A site built from a helix and a neighbouring strand poses a twofold chemical problem: a binder must fit against a mixture of nonpolar and charged side chains while satisfying any backbone groups it shields from water. The target here is the replication-associated protein RepA from Streptococcus, possibly a single domain of it, and the binder is a 115-residue nanobody. All structures and binding outcomes below come from computation, and none has been measured.

Target sequence: MDYCDDYYYYLPKALLFEEEYRDLSPYAIIFYILLLSKKEEAVEMGWVDDDGEIYLAYTREELAGMFGFSTSRITNLKYRLQIADLITVYKHNPLLHQPDRIYVKEL

Starting nanobody: QLQLVESGGGLVQAGGSMRLSCAASRNIIDPAMGWHRQAPGKQRELVAKIIGDRIRYADSVKGRFTISRDNTKNTVYLQMNSLKVEDTAVYYCAALLEYDSFYYWGQGTQVTVSS

Structure prediction before any mutation:
Amino acid sequence: MDYCDDYYYYLPKALLFEEEYRDLSPYAIIFYILLLSKKEEAVEMGWVDDDGEIYLAYTREELAGMFGFSTSRITNLKYRLQIADLITVYKHNPLLHQPDRIYVKEL
Amino acid sequence: QLQLVESGGGLVQAGGSMRLSCAASRNIIDPAMGWHRQAPGKQRELVAKIIGDRIRYADSVKGRFTISRDNTKNTVYLQMNSLKVEDTAVYYCAALLEYDSFYYWGQGTQVTVSS
Repeated sequence: MDYCDDYYYYLPKALLFEEEYRDLSPYAIIFYILLLSKKEEAVEMGWVDDDGEIYLAYTREELAGMFGFSTSRITNLKYRLQIADLITVYKHNPLLHQPDRIYVKEL
Repeated sequence: QLQLVESGGGLVQAGGSMRLSCAASRNIIDPAMGWHRQAPGKQRELVAKIIGDRIRYADSVKGRFTISRDNTKNTVYLQMNSLKVEDTAVYYCAALLEYDSFYYWGQGTQVTVSS
């Protein structure tokens, strides 16, 4: 199922109406939609784990720059989306210079 | 830093019960805590989570699994009843803190359900 095209992002209605998402702010919903749209680019970047699952490996600073948010806003939005079980973020190992991996659940 | 220690895993016959425990190494104010699991060749998936007074379960475990918290011991429990072979997985305790935008994970405990 496509979540965007060249001109529009598609908003799953569940994000607005299902009880489990009722506490999401408009910023959190927009952030989720933008992350979901990045999954095609992630494949091009080779961000596929050993089990064949796509992840995003953008740093907090890269996400902040891409979406026009502060880095502290990105941290909070990641928290809110994980509370809602829309993403899972795995901590990077800073000694190996690996960015966090963001797995985005499709609705 | 925060450490999560699981206990209680092992081998159980289908239809049986098992209880997992996860102790946090320090007192955590208002954390989201819970359990995820990972079967071979599959992604880690949510099983159950407590956020304040709200509880979430994966659809596949509703009615069979119960998560609870003992605030005096900084411990969460997962009571697993009516176990199925499909529940076989490594079960990970997880905690999510607002100031850290990632999960803290325990080392995992194997649960194997034999038919």

Numbering runs sequentially along each chain, with no antibody scheme. Each variant is compared with the parent sequence, the best design so far. Mutations are always in the nanobody, and target residues are marked as RepA's.

## Variant 1: positions 96 and 101

Leu96Val with Ser101Ala weakens predicted binding. In the parent sequence's CDR3 loop, Leu96 rests against RepA's helical Tyr79, Gln82 and Ile83, while Ser101 meets RepA's Thr75 and Lys78. The variant cannot be placed reliably, so the idea that valine is too short remains an inference.

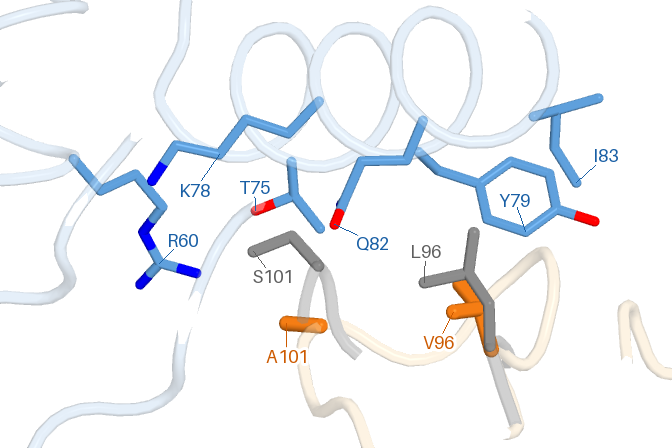
Leu96Val and Ser101Ala overlaid on the parent pose near RepA's Thr75, Tyr79 and Ile83, with old side chains gray, new ones orange and target residues blue. Dashes in these pictures mark polar contacts in a single prediction; the text follows the consensus of the predictions, so the two can differ.

## Variant 2: positions 54 and 97

Arg54Glu with Leu97Val leaves predicted binding about the same. In CDR2, Arg54 lies near RepA's Arg22, whereas glutamate lies near RepA's Asp23, perhaps trading one repulsion for another. Either residue at 97 only grazes RepA's Tyr79.

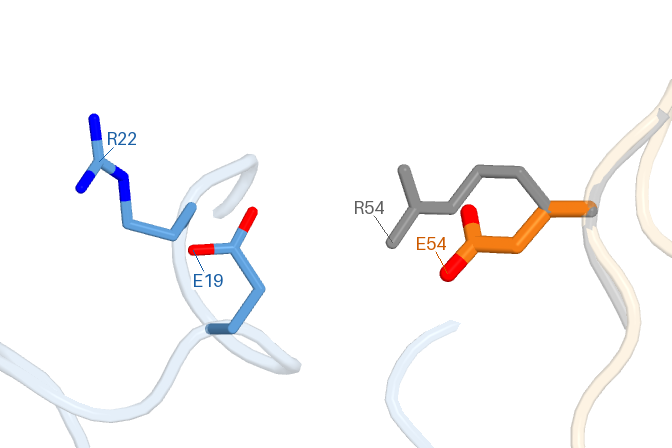
Arg54Glu with RepA's Glu19 and Arg22.

## Variant 3: positions 32 and 54

Combining Ala32Tyr and Arg54Glu is expected to reduce affinity. Ala32, in CDR1, just brushes RepA's Ile83. No dependable complex emerges, so contacts cannot explain the loss, and the starting design remains the parent sequence.

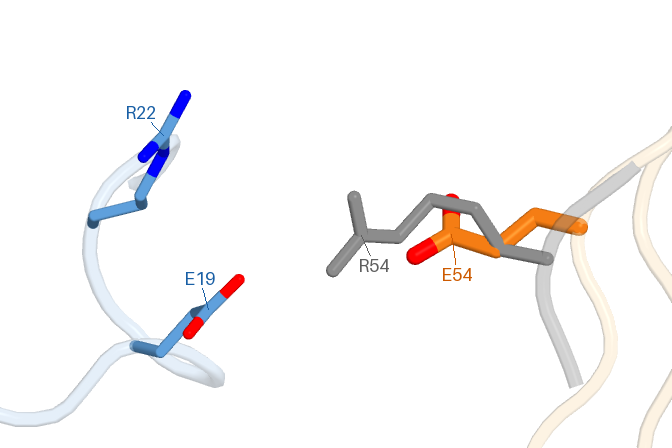
Arg54Glu near RepA's Glu19 and Arg22.

## Variant 4: positions 101 and 102

With Ser101Ala and Phe102Ile, predicted binding is stronger, and both are carried forward. Ala101 keeps serine's contacts, including a backbone hydrogen bond to RepA's Gln82, and adds RepA's Tyr79. Ile102 retains RepA's Val89 and Lys91 and also reaches its Asp100.

Smaller side chains may let CDR3 settle closer, though neither mutation can be credited alone. The gain comes despite Gln43, Leu46 and Lys49 losing contact with RepA's Glu53, Asp85 and Gln82 backbone, respectively.

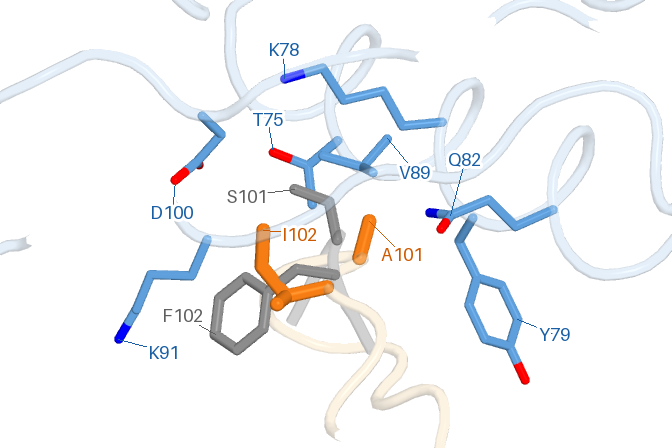
Ser101Ala and Phe102Ile with RepA's Tyr79, Gln82, Val89, Lys91 and Asp100.

## Variant 5: position 103

Tyr103Met is superior by the score and joins the parent sequence. Methionine preserves the packing against RepA's Thr88 and the main-chain hydrogen bond with its Val89, but gives up its Gln82. A flexible side chain may fit beside this strand more easily than a rigid ring.

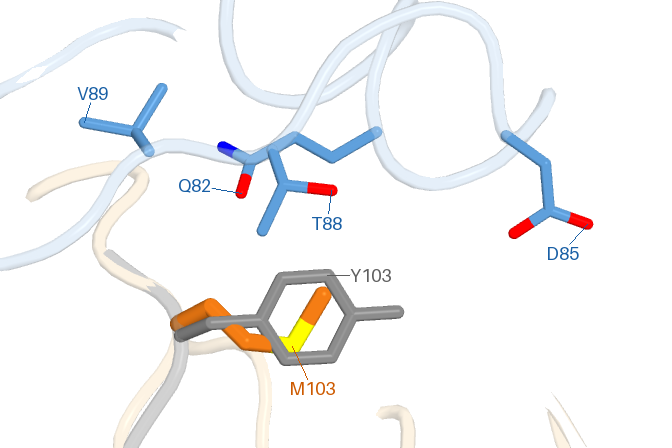
Tyr103Met beside RepA's Gln82, Thr88 and Val89.

## Variant 6: position 98

Glu98Met makes little difference to expected affinity and is not kept. Both side chains lie against RepA's Tyr79, suggesting that this contact needs no charge.

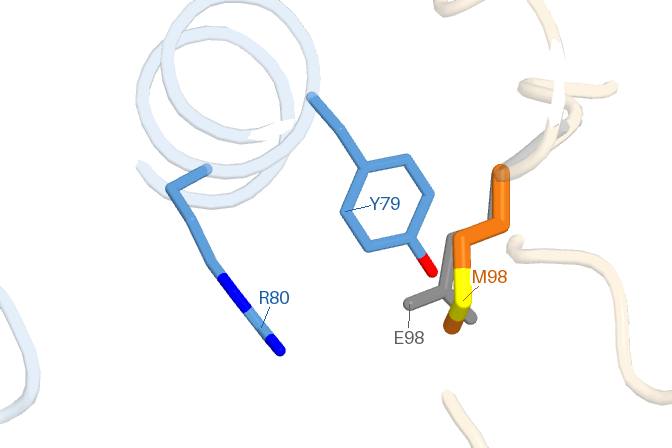
Glu98Met with RepA's Tyr79 and Arg80.

## Variant 7: positions 54 and 101

Arg54Lys with Ala101His makes predicted binding far weaker. In the parent sequence, Arg54 now forms a salt bridge with RepA's Asp23, and Ala101 nestles against the target helix. Histidine may be too bulky there, but the variant has no trustworthy pose and the mutations are not separated.

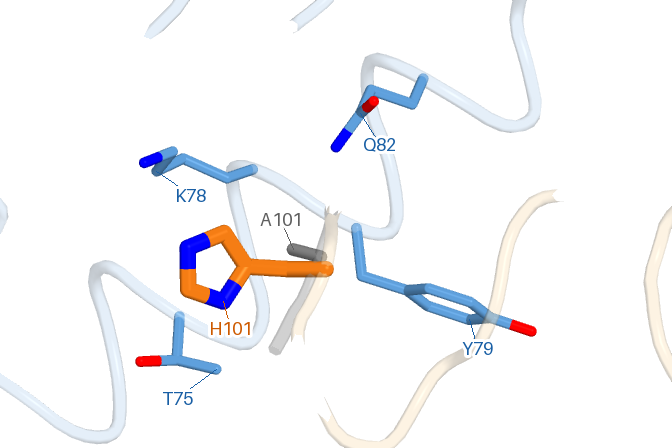
Ala101His among RepA's Thr75, Lys78, Tyr79 and Gln82.

## Variant 8: positions 99 and 102

Tyr99Asn with Ile102Lys is expected to reduce affinity sharply. Tyr99 only skims RepA's Thr75, whereas Ile102 sits against its Lys91 and Asp100. Placing a charge at that packed position is a plausible cause, although the new arrangement is too uncertain to show it.

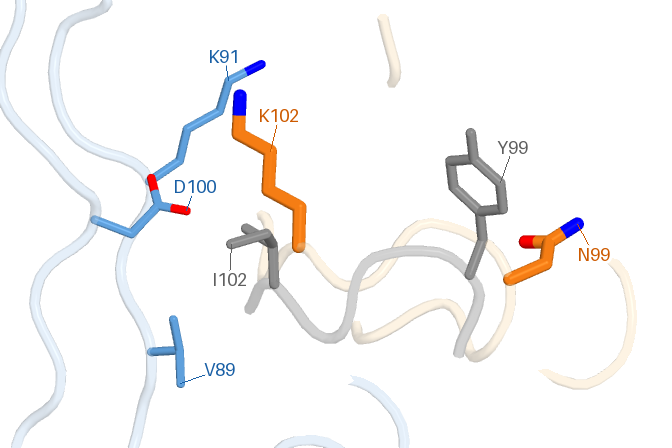
Ile102Lys and Tyr99Asn overlaid on the parent pose, with RepA's Val89, Lys91 and Asp100.

## Variant 9: positions 32 and 56

Ala32Tyr with Arg56Trp is expected to enhance affinity, and both are retained. Tyrosine lies against RepA's Ile83, which alanine hardly reached. Arg56 had a salt bridge to RepA's Asp85, while Trp56 has no lasting target contact. Lys49 also loses its salt bridge to that aspartate, and framework Leu46 regains contact with it.

Covering the nonpolar isoleucine may help. However, Ala32Tyr also appears in the inferior variant 3, so tyrosine alone cannot take the credit.

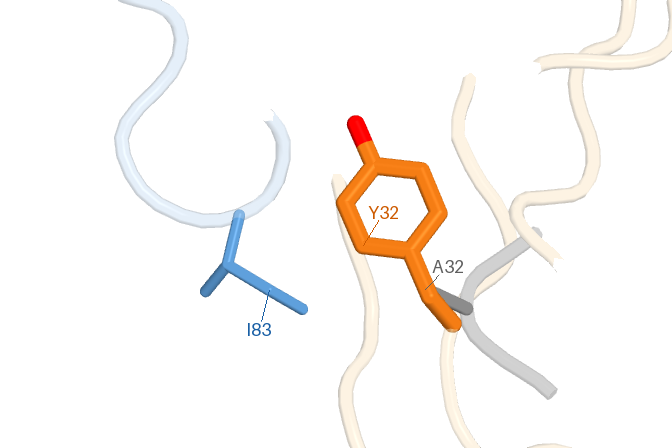
Ala32Tyr beside RepA's Ile83.

## Variant 10: position 96

On its own, Leu96Val is inferior by the score. Valine still meets RepA's Tyr79 and Gln82 but loses its Ile83. This supports the inference that leucine's extra reach matters along the helix.

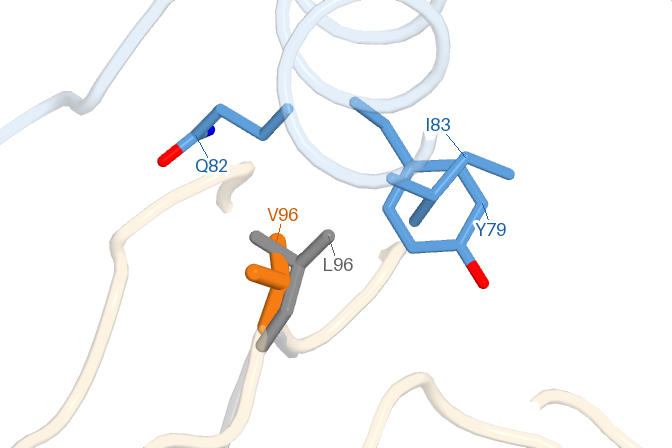
Leu96Val with RepA's Tyr79, Gln82 and Ile83.

## Variant 11: position 103

After the reversion Met103Tyr, predicted binding is much weaker. Tyrosine keeps methionine's contacts and adds RepA's Tyr90, but Leu46 parts from RepA's Asp85. The ring may shift how the nanobody sits, so an added local contact need not improve the whole interface.

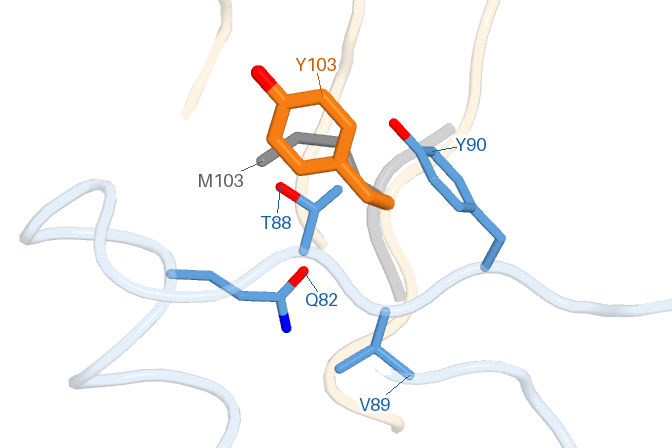
Met103Tyr with RepA's Thr88, Val89 and Tyr90.

## Variant 12: position 54

Arg54Lys alone leaves expected affinity essentially unchanged and is set aside. Arg54 now has no persistent partner, and lysine scarcely reaches RepA's Asp23. This points toward histidine as the problem in variant 7, although the parent sequence has since changed.

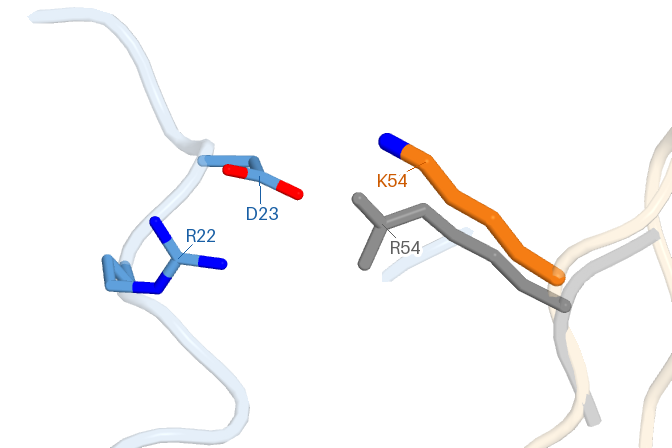
Arg54Lys near RepA's Arg22 and Asp23.

## Variant 13: positions 51 and 98

Ile51Trp with Glu98Trp is about level by the score, and neither is adopted. Position 51 still contacts RepA's Ile83 and position 98 its Tyr79, while Met103 gains RepA's Gln82. There seems to be room for large rings, but no net reward.

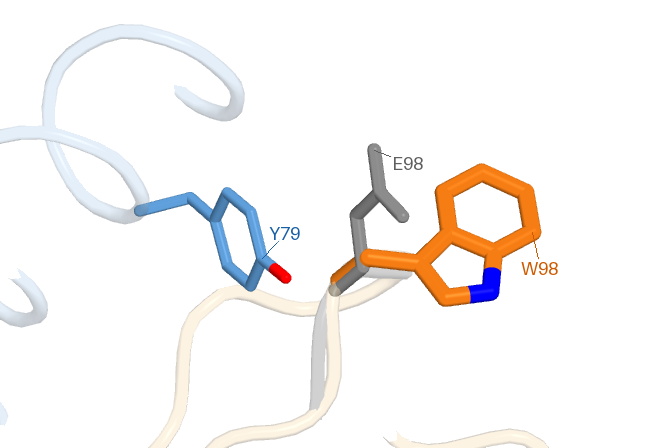
Glu98Trp beside RepA's Tyr79.

## Variant 14: position 102

Ile102Asp greatly weakens predicted binding. Isoleucine packs against RepA's Lys91 and Asp100, whereas the variant finds no convincing placement. Aspartate probably sacrifices nonpolar packing and may repel the target's aspartate. Read alongside variant 8, this suggests that charged neighbours do not necessarily call for a charged partner.

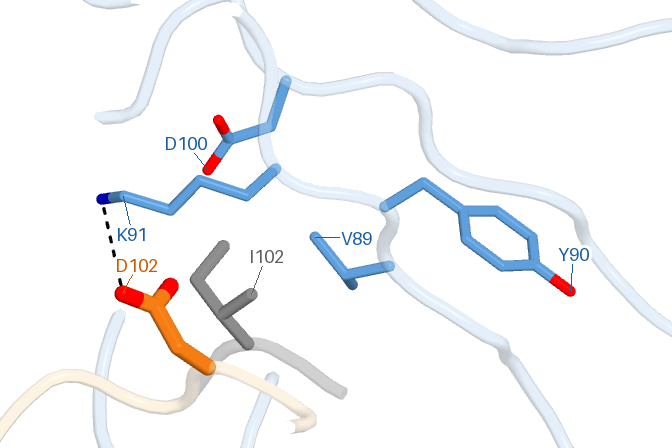
Ile102Asp with RepA's Val89, Tyr90, Lys91 and Asp100.

## Variant 15: positions 49 and 96

Lys49Met with Leu96Met is far inferior by the score. Lys49 donates a hydrogen bond to the backbone of RepA's Ile83, which a methionine side chain cannot do. At 96, methionine lacks leucine's branched shape for fitting the helix. Either change could matter, and the modelled complex is too uncertain to decide.

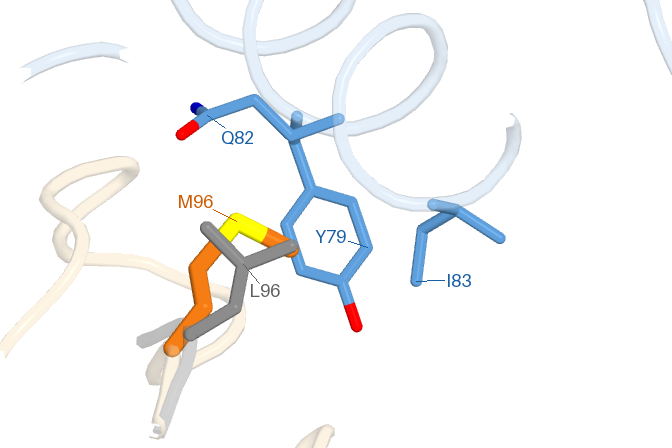
Leu96Met overlaid on the parent pose, with RepA's Tyr79, Gln82 and Ile83.

## Variant 16: position 101

Ala101Thr is expected to reduce affinity greatly. Threonine keeps the backbone hydrogen bond to RepA's Gln82 but loses its Tyr79. Leu96 also separates from RepA's Ile83, and Met103 from RepA's Thr88. The branched side chain probably pushes the loop out of its close fit.

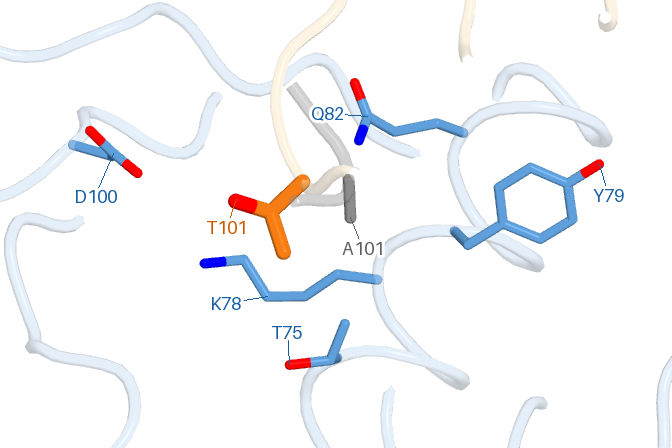
Ala101Thr among RepA's Thr75, Lys78, Tyr79 and Gln82.

## What RepA wants from a binder

The best design is variant 9, which carries Ala32Tyr, Arg56Trp, Ser101Ala, Phe102Ile and Tyr103Met. Its predicted binding is far stronger than the starting design's, and its interface is modelled with confidence.

Final sequence: QLQLVESGGGLVQAGGSMRLSCAASRNIIDPYMGWHRQAPGKQRELVAKIIGDRIWYADSVKGRFTISRDNTKNTVYLQMNSLKVEDTAVYYCAALLEYDAIMYWGQGTQVTVSS

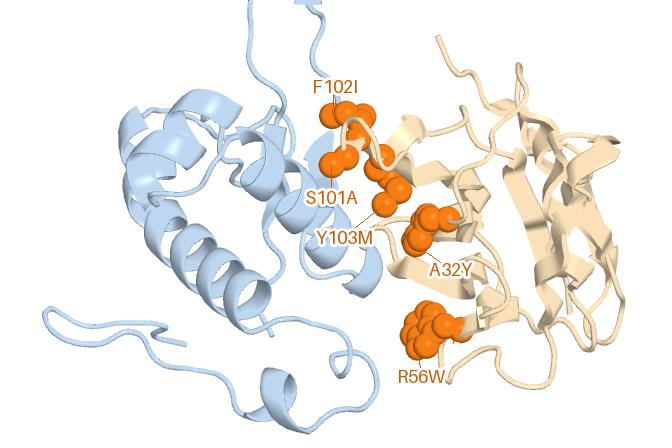
The final complex, with RepA pale blue, the nanobody pale orange and side chains that differ from the start as orange spheres.

The predictions favor a CDR3 that bridges RepA's helix and strand. Against the helix, they favor leucine's reach at 96 and a small side chain, alanine, at 101. Toward the strand, they favor nonpolar isoleucine at 102 and flexible methionine at 103, whose backbone pairs with RepA's Val89.

Around this core, Tyr32 and Ile51 cover RepA's Ile83 while Lys49 hydrogen-bonds to its backbone. Framework residues Gln43, Leu46 and Trp105 meet RepA's Glu53, Asp85 and Tyr90, respectively. Positions 54 and 98 appear more tolerant, though changing them brings no predicted gain.

The predictions disfavor valine at 96, threonine at 101, aspartate at 102 and tyrosine at 103. With less certainty, because the evidence comes from paired mutations, they also disfavor histidine at 101, lysine at 102, and methionines in place of Lys49 and Leu96.